# Substitutions in a minibinder against a Roadblock/LC7 domain protein

The target was a Roadblock/LC7 domain-containing protein from a Polyangiaceae bacterium.

Target sequence: MPQIRFFMDDAVCISLWRNVVVTDTAGLLDVNHMKTFEKAFRTVLLTHKEAVGLALLRPGTPVSSSEARAESARFIKDLGPSLVRVAMVIEDKGILATMMRSVIRGLNVVMRNSTLIILANQTEAIRSLLPNIGNVTDPAAAEKEFAQALAEMRAGFRPGAQSTGPNPPAAGG

Starting binder sequence: SNFPNVKLSKKDKEKIRKTRRDIVKKDLKSASVNIGGLDITLTLIPGTRKKGKPKFKPSAKVENERQLFTLQAVYDVLEE

All structures and binding outcomes described here were predicted computationally, not measured.

## The binder's terminal regions and second helix

The first trial put lysine in place of binder Ser1, which grazed target Phe7, and glutamine in place of Glu79, which had no steady contact. Predicted binding was essentially unchanged, and the start remained the working design. Lys1 only brushed target Arg5, while binder Phe3 lost its packing against Phe7.

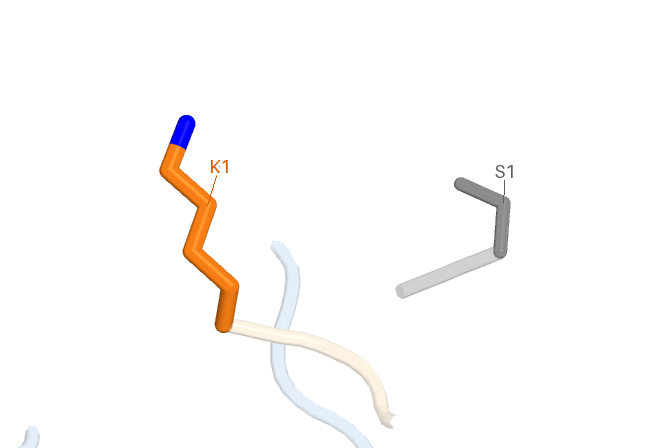
Lysine in place of Ser1, with the old binder overlaid on the new pose and no target residue near enough to draw; close-ups show old side chains gray, new ones orange and target residues blue. Dashes in these pictures mark polar contacts in a single prediction; the discussion ignores those that don't recur across predictions.

In the binder's second helix, methionine replaced Glu65, which lay against target Ile4, and valine replaced Leu68, which rested on target Thr43. The predicted loss was large, and the complex could not be modelled confidently. Valine, shorter and less suited to helices, may have weakened the Thr43 contact.

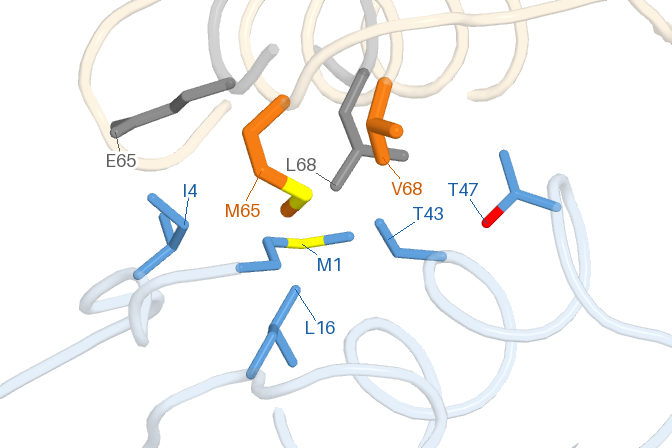
Methionine at 65 and valine at 68, near target Ile4, Thr43 and Thr47.

Aspartate in place of Glu65 was then paired with isoleucine in place of binder Leu71, which packed against target Leu46. The variant badly underperformed in silico, with no reliable placement. Aspartate's shorter reach or isoleucine's branching near the backbone could have been responsible.

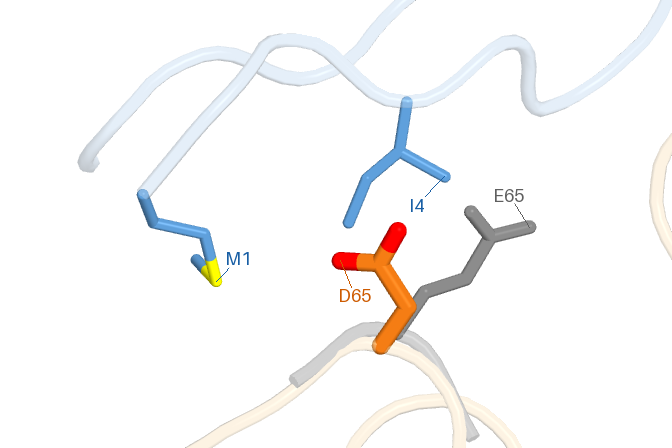
Aspartate in place of Glu65, near target Met1 and Ile4.

The fourth trial put methionine in place of binder Phe3, a loop residue touching target Phe6, Phe7 and Lys39, and aspartate in place of Tyr75, which met target Leu46. A large predicted gain made this the working design. Met3 packed against Phe6, and Asp75 still reached Leu46. Binder Asn2 gained packing on Phe7 and a backbone-to-backbone hydrogen bond with target Met8. Flexible methionine may have let the loop settle along the target's strand, although neither substitution was tested alone.

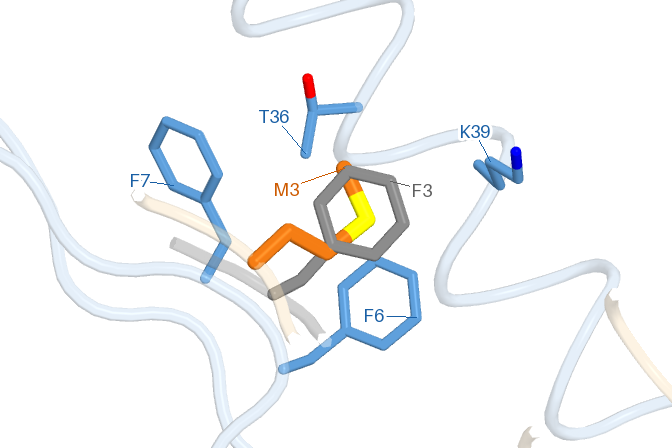
Methionine in place of Phe3, with target Phe6, Phe7, Thr36 and Lys39.

## The target's Leu46 patch and first strand

Three binder residues around target Leu46 changed next: alanine replaced Pro58, which grazed it, while phenylalanine and glutamate replaced Leu71 and Asp75, which packed against it. Predicted binding was sharply reduced, and no dependable arrangement emerged. The larger side chains may have crowded the patch.

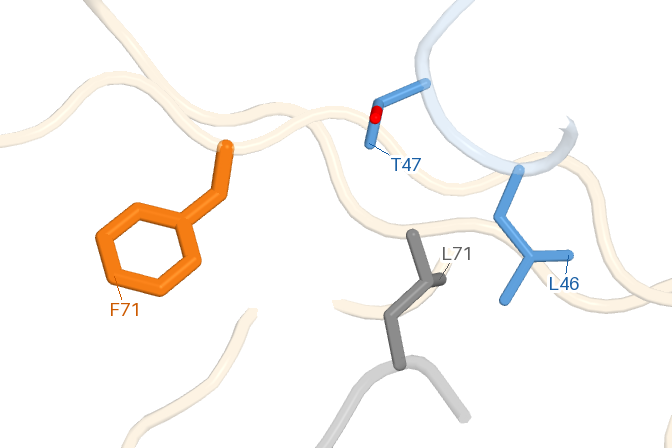
Phenylalanine in place of Leu71, overlaid on the earlier pose, near target Leu46 and Thr47.

The sixth trial put phenylalanine in place of binder Asn2, which touched target Phe7 and hydrogen-bonded to Met8. Glutamate replaced Pro58, near Leu46, and glutamine replaced Leu68, on Thr43. The combination was predicted to be very harmful and left the pose uncertain. Polar groups at 58 and 68 plausibly suited these partly nonpolar surfaces poorly.

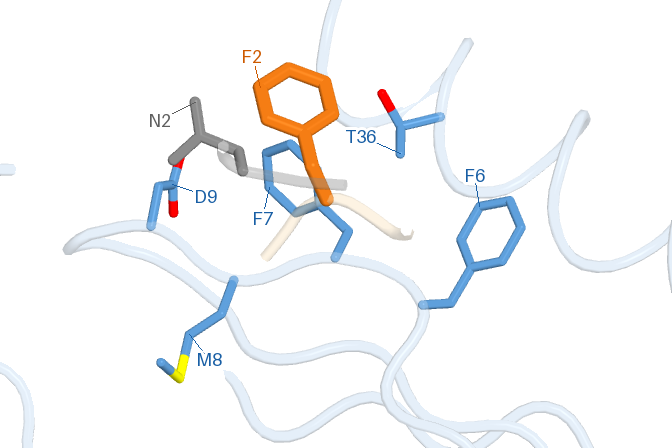
Phenylalanine in place of Asn2, overlaid on the earlier pose, with target Phe6 through Asp9.

Tyrosine in place of Asn2 followed, with alanine in place of binder Gln72, which packed against target Lys39 and hydrogen-bonded to Thr43. This variant was superior by the score and became the working design. Tyr2 kept the backbone bond to Met8 and lay against target Arg5, a pairing that generally suits aromatic rings. Ala72 made only glancing contacts, so the glutamine's hydrogen bond appeared dispensable.

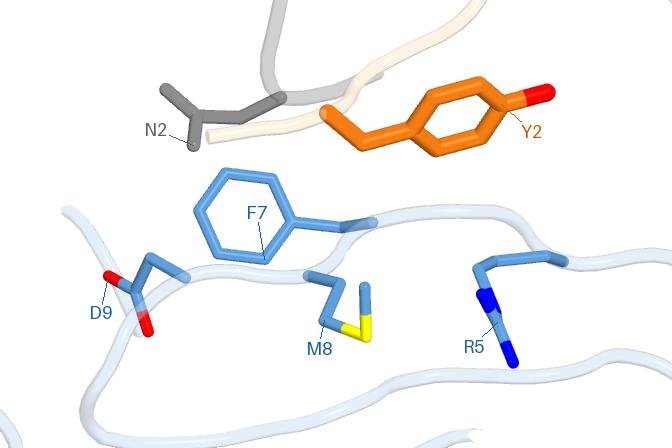
Tyrosine in place of Asn2, with target Arg5, Phe7, Met8 and Asp9.

## The binder's amino-terminal loop

Aspartates replaced binder Ser1, which brushed target Met8 and Asp9, and Tyr2, which engaged Arg5 and Met8. Tyrosine also returned in place of Asp75, against Leu46. The result was a large predicted loss. Tyr75 still met Leu46, but Asp1 had no steady contact, and Asp2 lost both the Arg5 packing and the backbone bond. Repulsion from target Asp9 may have contributed.

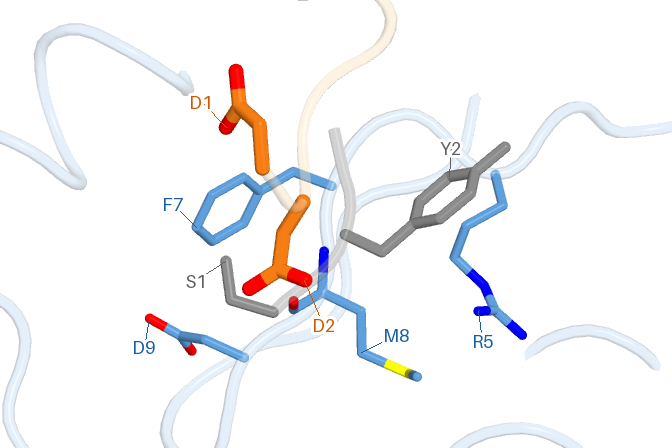
Aspartates in place of Ser1 and Tyr2, with target Arg5, Phe7, Met8 and Asp9.

The ninth trial put glutamine in place of Ser1, glycine in place of binder Pro4, which rested on target Phe6, and glutamate in place of Lys29, which had no steady contact. It underperformed in silico by a wide margin. The loop's pairing shifted: Gln1 took over Tyr2's backbone bond to Met8, Met3 bonded to the Phe6 backbone, and Tyr2 left Arg5 for Phe6. Gly4 scarcely reached Phe6, and its flexibility may have loosened the loop.

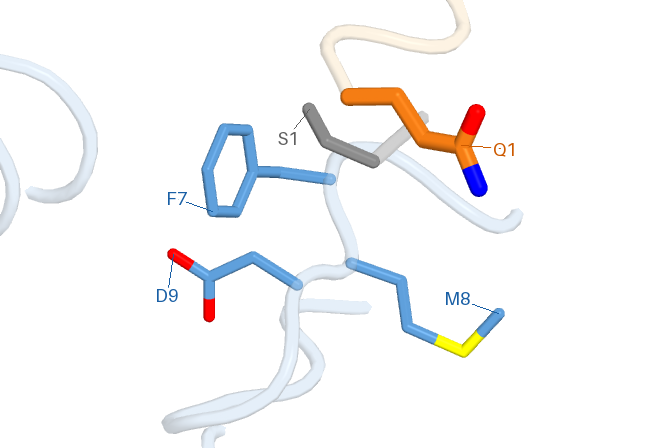
Glutamine in place of Ser1, with target Phe7, Met8 and Asp9.

Phenylalanine was restored in place of binder Met3, which by then touched target Phe6 and Phe7, and lysine replaced Ser32, a strand residue without steady contact. The variant was far inferior by the score. Phe3 touched the same two residues and Lys32 none steadily, so the contacts did not explain the loss.

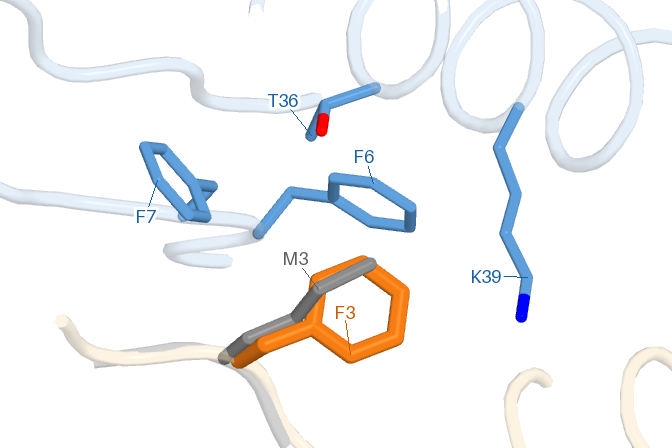
Phenylalanine in place of Met3, with target Phe6, Phe7, Thr36 and Lys39.

Next, phenylalanine replaced binder Tyr2 (on target Arg5 and Met8), alanine replaced Pro4 (on Phe6), and methionine replaced Glu65 (on Ile4). Together they were predicted to be harmless, but the working design stood. Phe2 kept tyrosine's contacts and added Phe6 and Phe7, Ala4 packed and backbone-bonded with Phe6, and Met65 still met Ile4. This tolerance pointed toward Val68 as the likelier problem in the second trial.

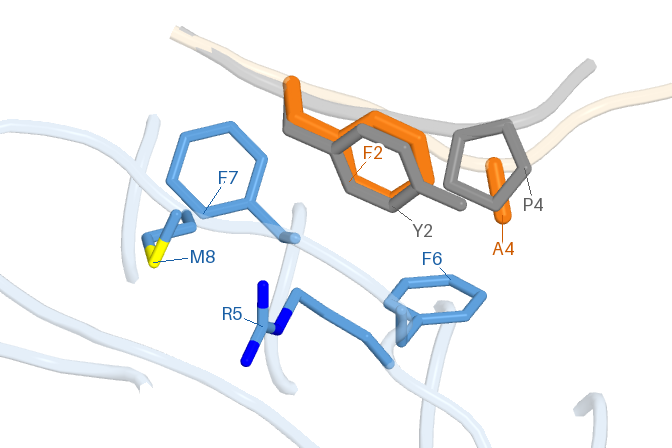
Phenylalanine at 2 and alanine at 4, with target Arg5 through Met8.

The twelfth trial put arginine in place of Tyr2, isoleucine in place of Leu71, on target Leu46, and methionine in place of binder Glu63, which grazed target Met1. Predicted binding fell steeply. Arg2 kept the backbone bond but lost the packing on Arg5, perhaps through like-charge repulsion. Ile71 only skimmed Leu46, and Met63 made no steady contact.

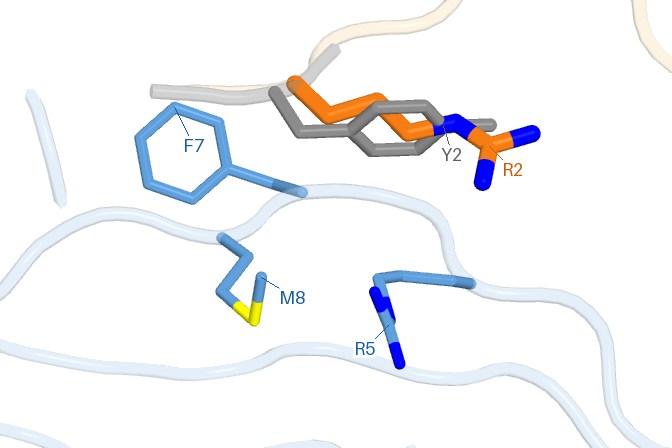
Arginine in place of Tyr2, with target Arg5, Phe7 and Met8.

Glutamine was tried again in place of Ser1, beside target Met8 and Asp9, now with glutamine in place of binder Asn5 and valine in place of Ile16, neither steadily touching the target. Predicted binding improved, and all three entered the working design. Gln1 packed against Phe7, while Met3 lost contact with Phe6. Glutamine's longer reach may have helped, though indirect effects of the other substitutions remained possible.

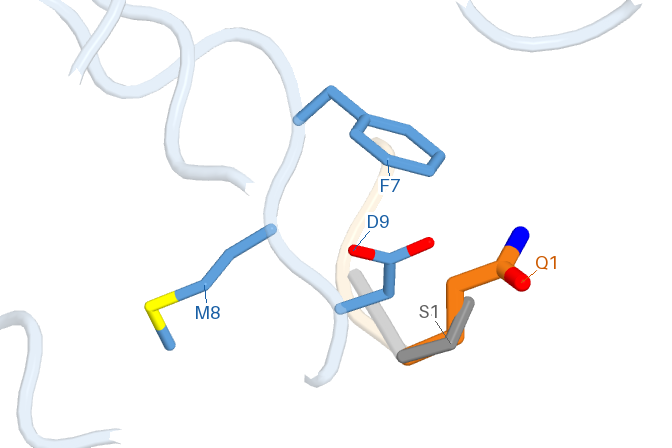
Glutamine in place of Ser1, beside target Phe7, Met8 and Asp9.

## The second helix and its neighbors

Arginines replaced binder Glu65 and Leu68, on target Ile4 and Thr43, and alanine replaced Asp75, on Leu46. The set was predicted to be strongly harmful, with no trustworthy binding mode. Bulky, charged arginines probably fitted this largely uncharged surface poorly.

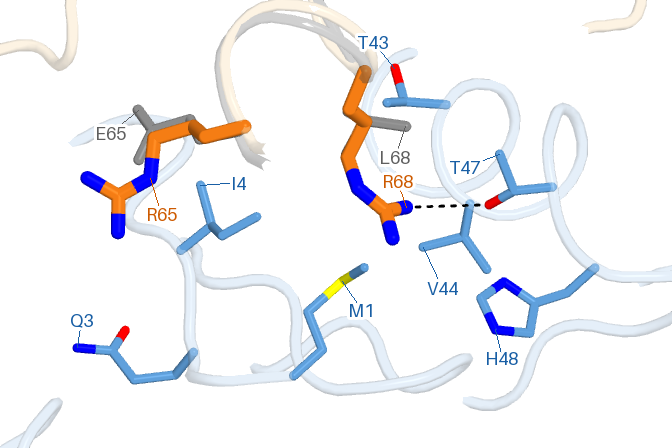
Arginines at 65 and 68, near target Ile4, Thr43, Thr47 and His48.

The fifteenth trial put alanine in place of binder Val62, a loop residue against target Thr47, and isoleucine in place of Phe69, which spanned target Ile4 and Phe6. A large predicted loss followed, without a confident model of the complex. Both side chains shrank, probably weakening nonpolar packing.

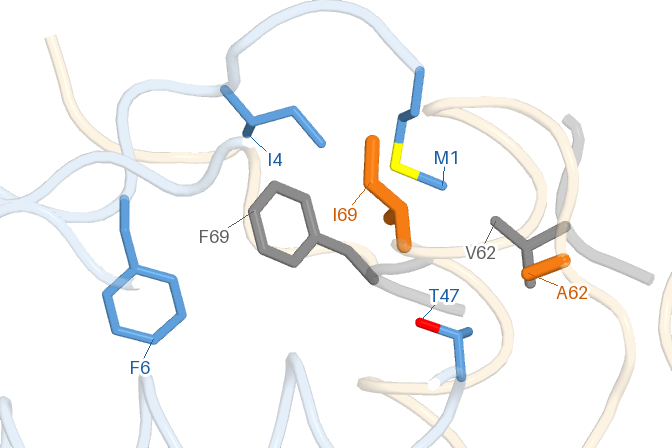
Alanine at 62 and isoleucine at 69, with target Ile4, Phe6 and Thr47.

Arginine replaced binder Lys57, which grazed target Leu45, and lysine replaced Asp76, which formed a salt bridge with target Lys39. The pair heavily underperformed in silico. Neither new residue made steady contact, and the charge reversal probably turned attraction to Lys39 into repulsion.

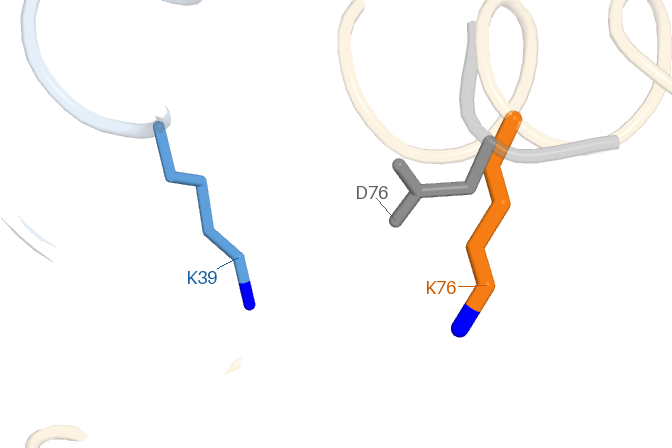
Lysine in place of Asp76, with target Lys39.

The last trial put arginine in place of Glu65, on target Ile4, and glycine in place of Asp76, Lys39's partner. Predicted binding was greatly reduced. Arg65 still packed against Ile4, but the salt bridge disappeared, and glycine may also have destabilized the helix.

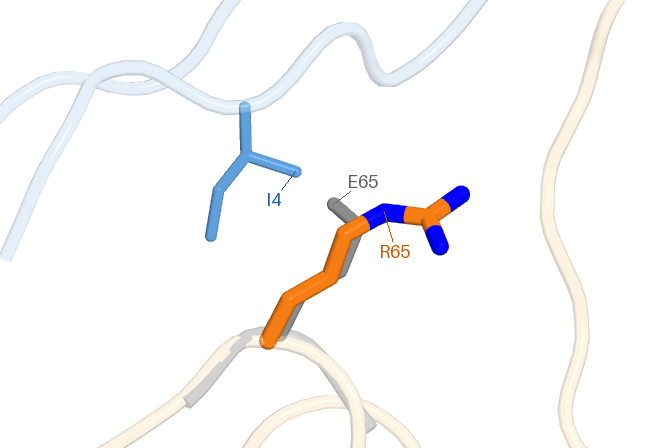
Arginine in place of Glu65, with target Ile4.

## The interface as a whole

The best design came from the thirteenth trial and carried Gln1, Tyr2, Met3, Gln5, Val16, Ala72 and Asp75. It far outperformed the start in silico, with a confidently predicted interface.

Final binder sequence: QYMPQVKLSKKDKEKVRKTRRDIVKKDLKSASVNIGGLDITLTLIPGTRKKGKPKFKPSAKVENERQLFTLAAVDDVLEE

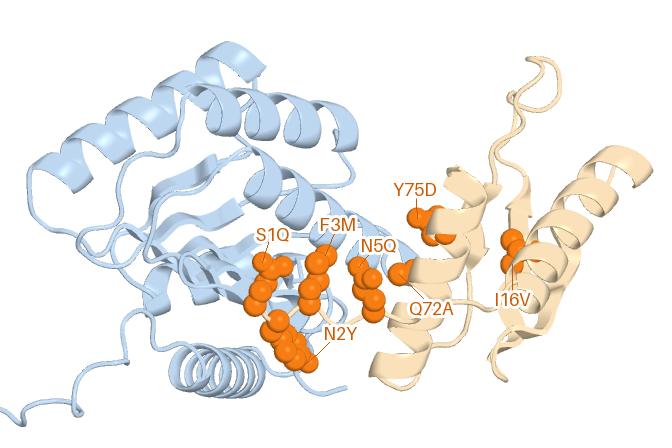
The final complex, with the target pale blue, the binder pale orange and side chains differing from the start as orange spheres.

Because substitutions always came in groups, individual preferences remained inferences. Along the target's first strand, the predictions favored an aromatic residue at binder position 2, against Arg5 and backbone-bonded to Met8. They also favored Gln1 and Met3 against Phe7, with proline or alanine at 4 against Phe6. Charged residues at 2 and glycine at 4 appeared only in poorer designs.

Elsewhere, the predictions favored nonpolar packing by binder Val62 on target Thr47, Leu68 on Thr43, Phe69 on Ile4 and Phe6, and Pro58 and Leu71 on Leu46. Glutamate or methionine suited position 65 against Ile4, alanine sufficed at 72, and aspartate was preferred at 75 beside Leu46 and at 76 opposite Lys39. The changes to avoid, by these predictions, were reshaping those nonpolar side chains, adding positive charge to this helix face and removing the salt bridge.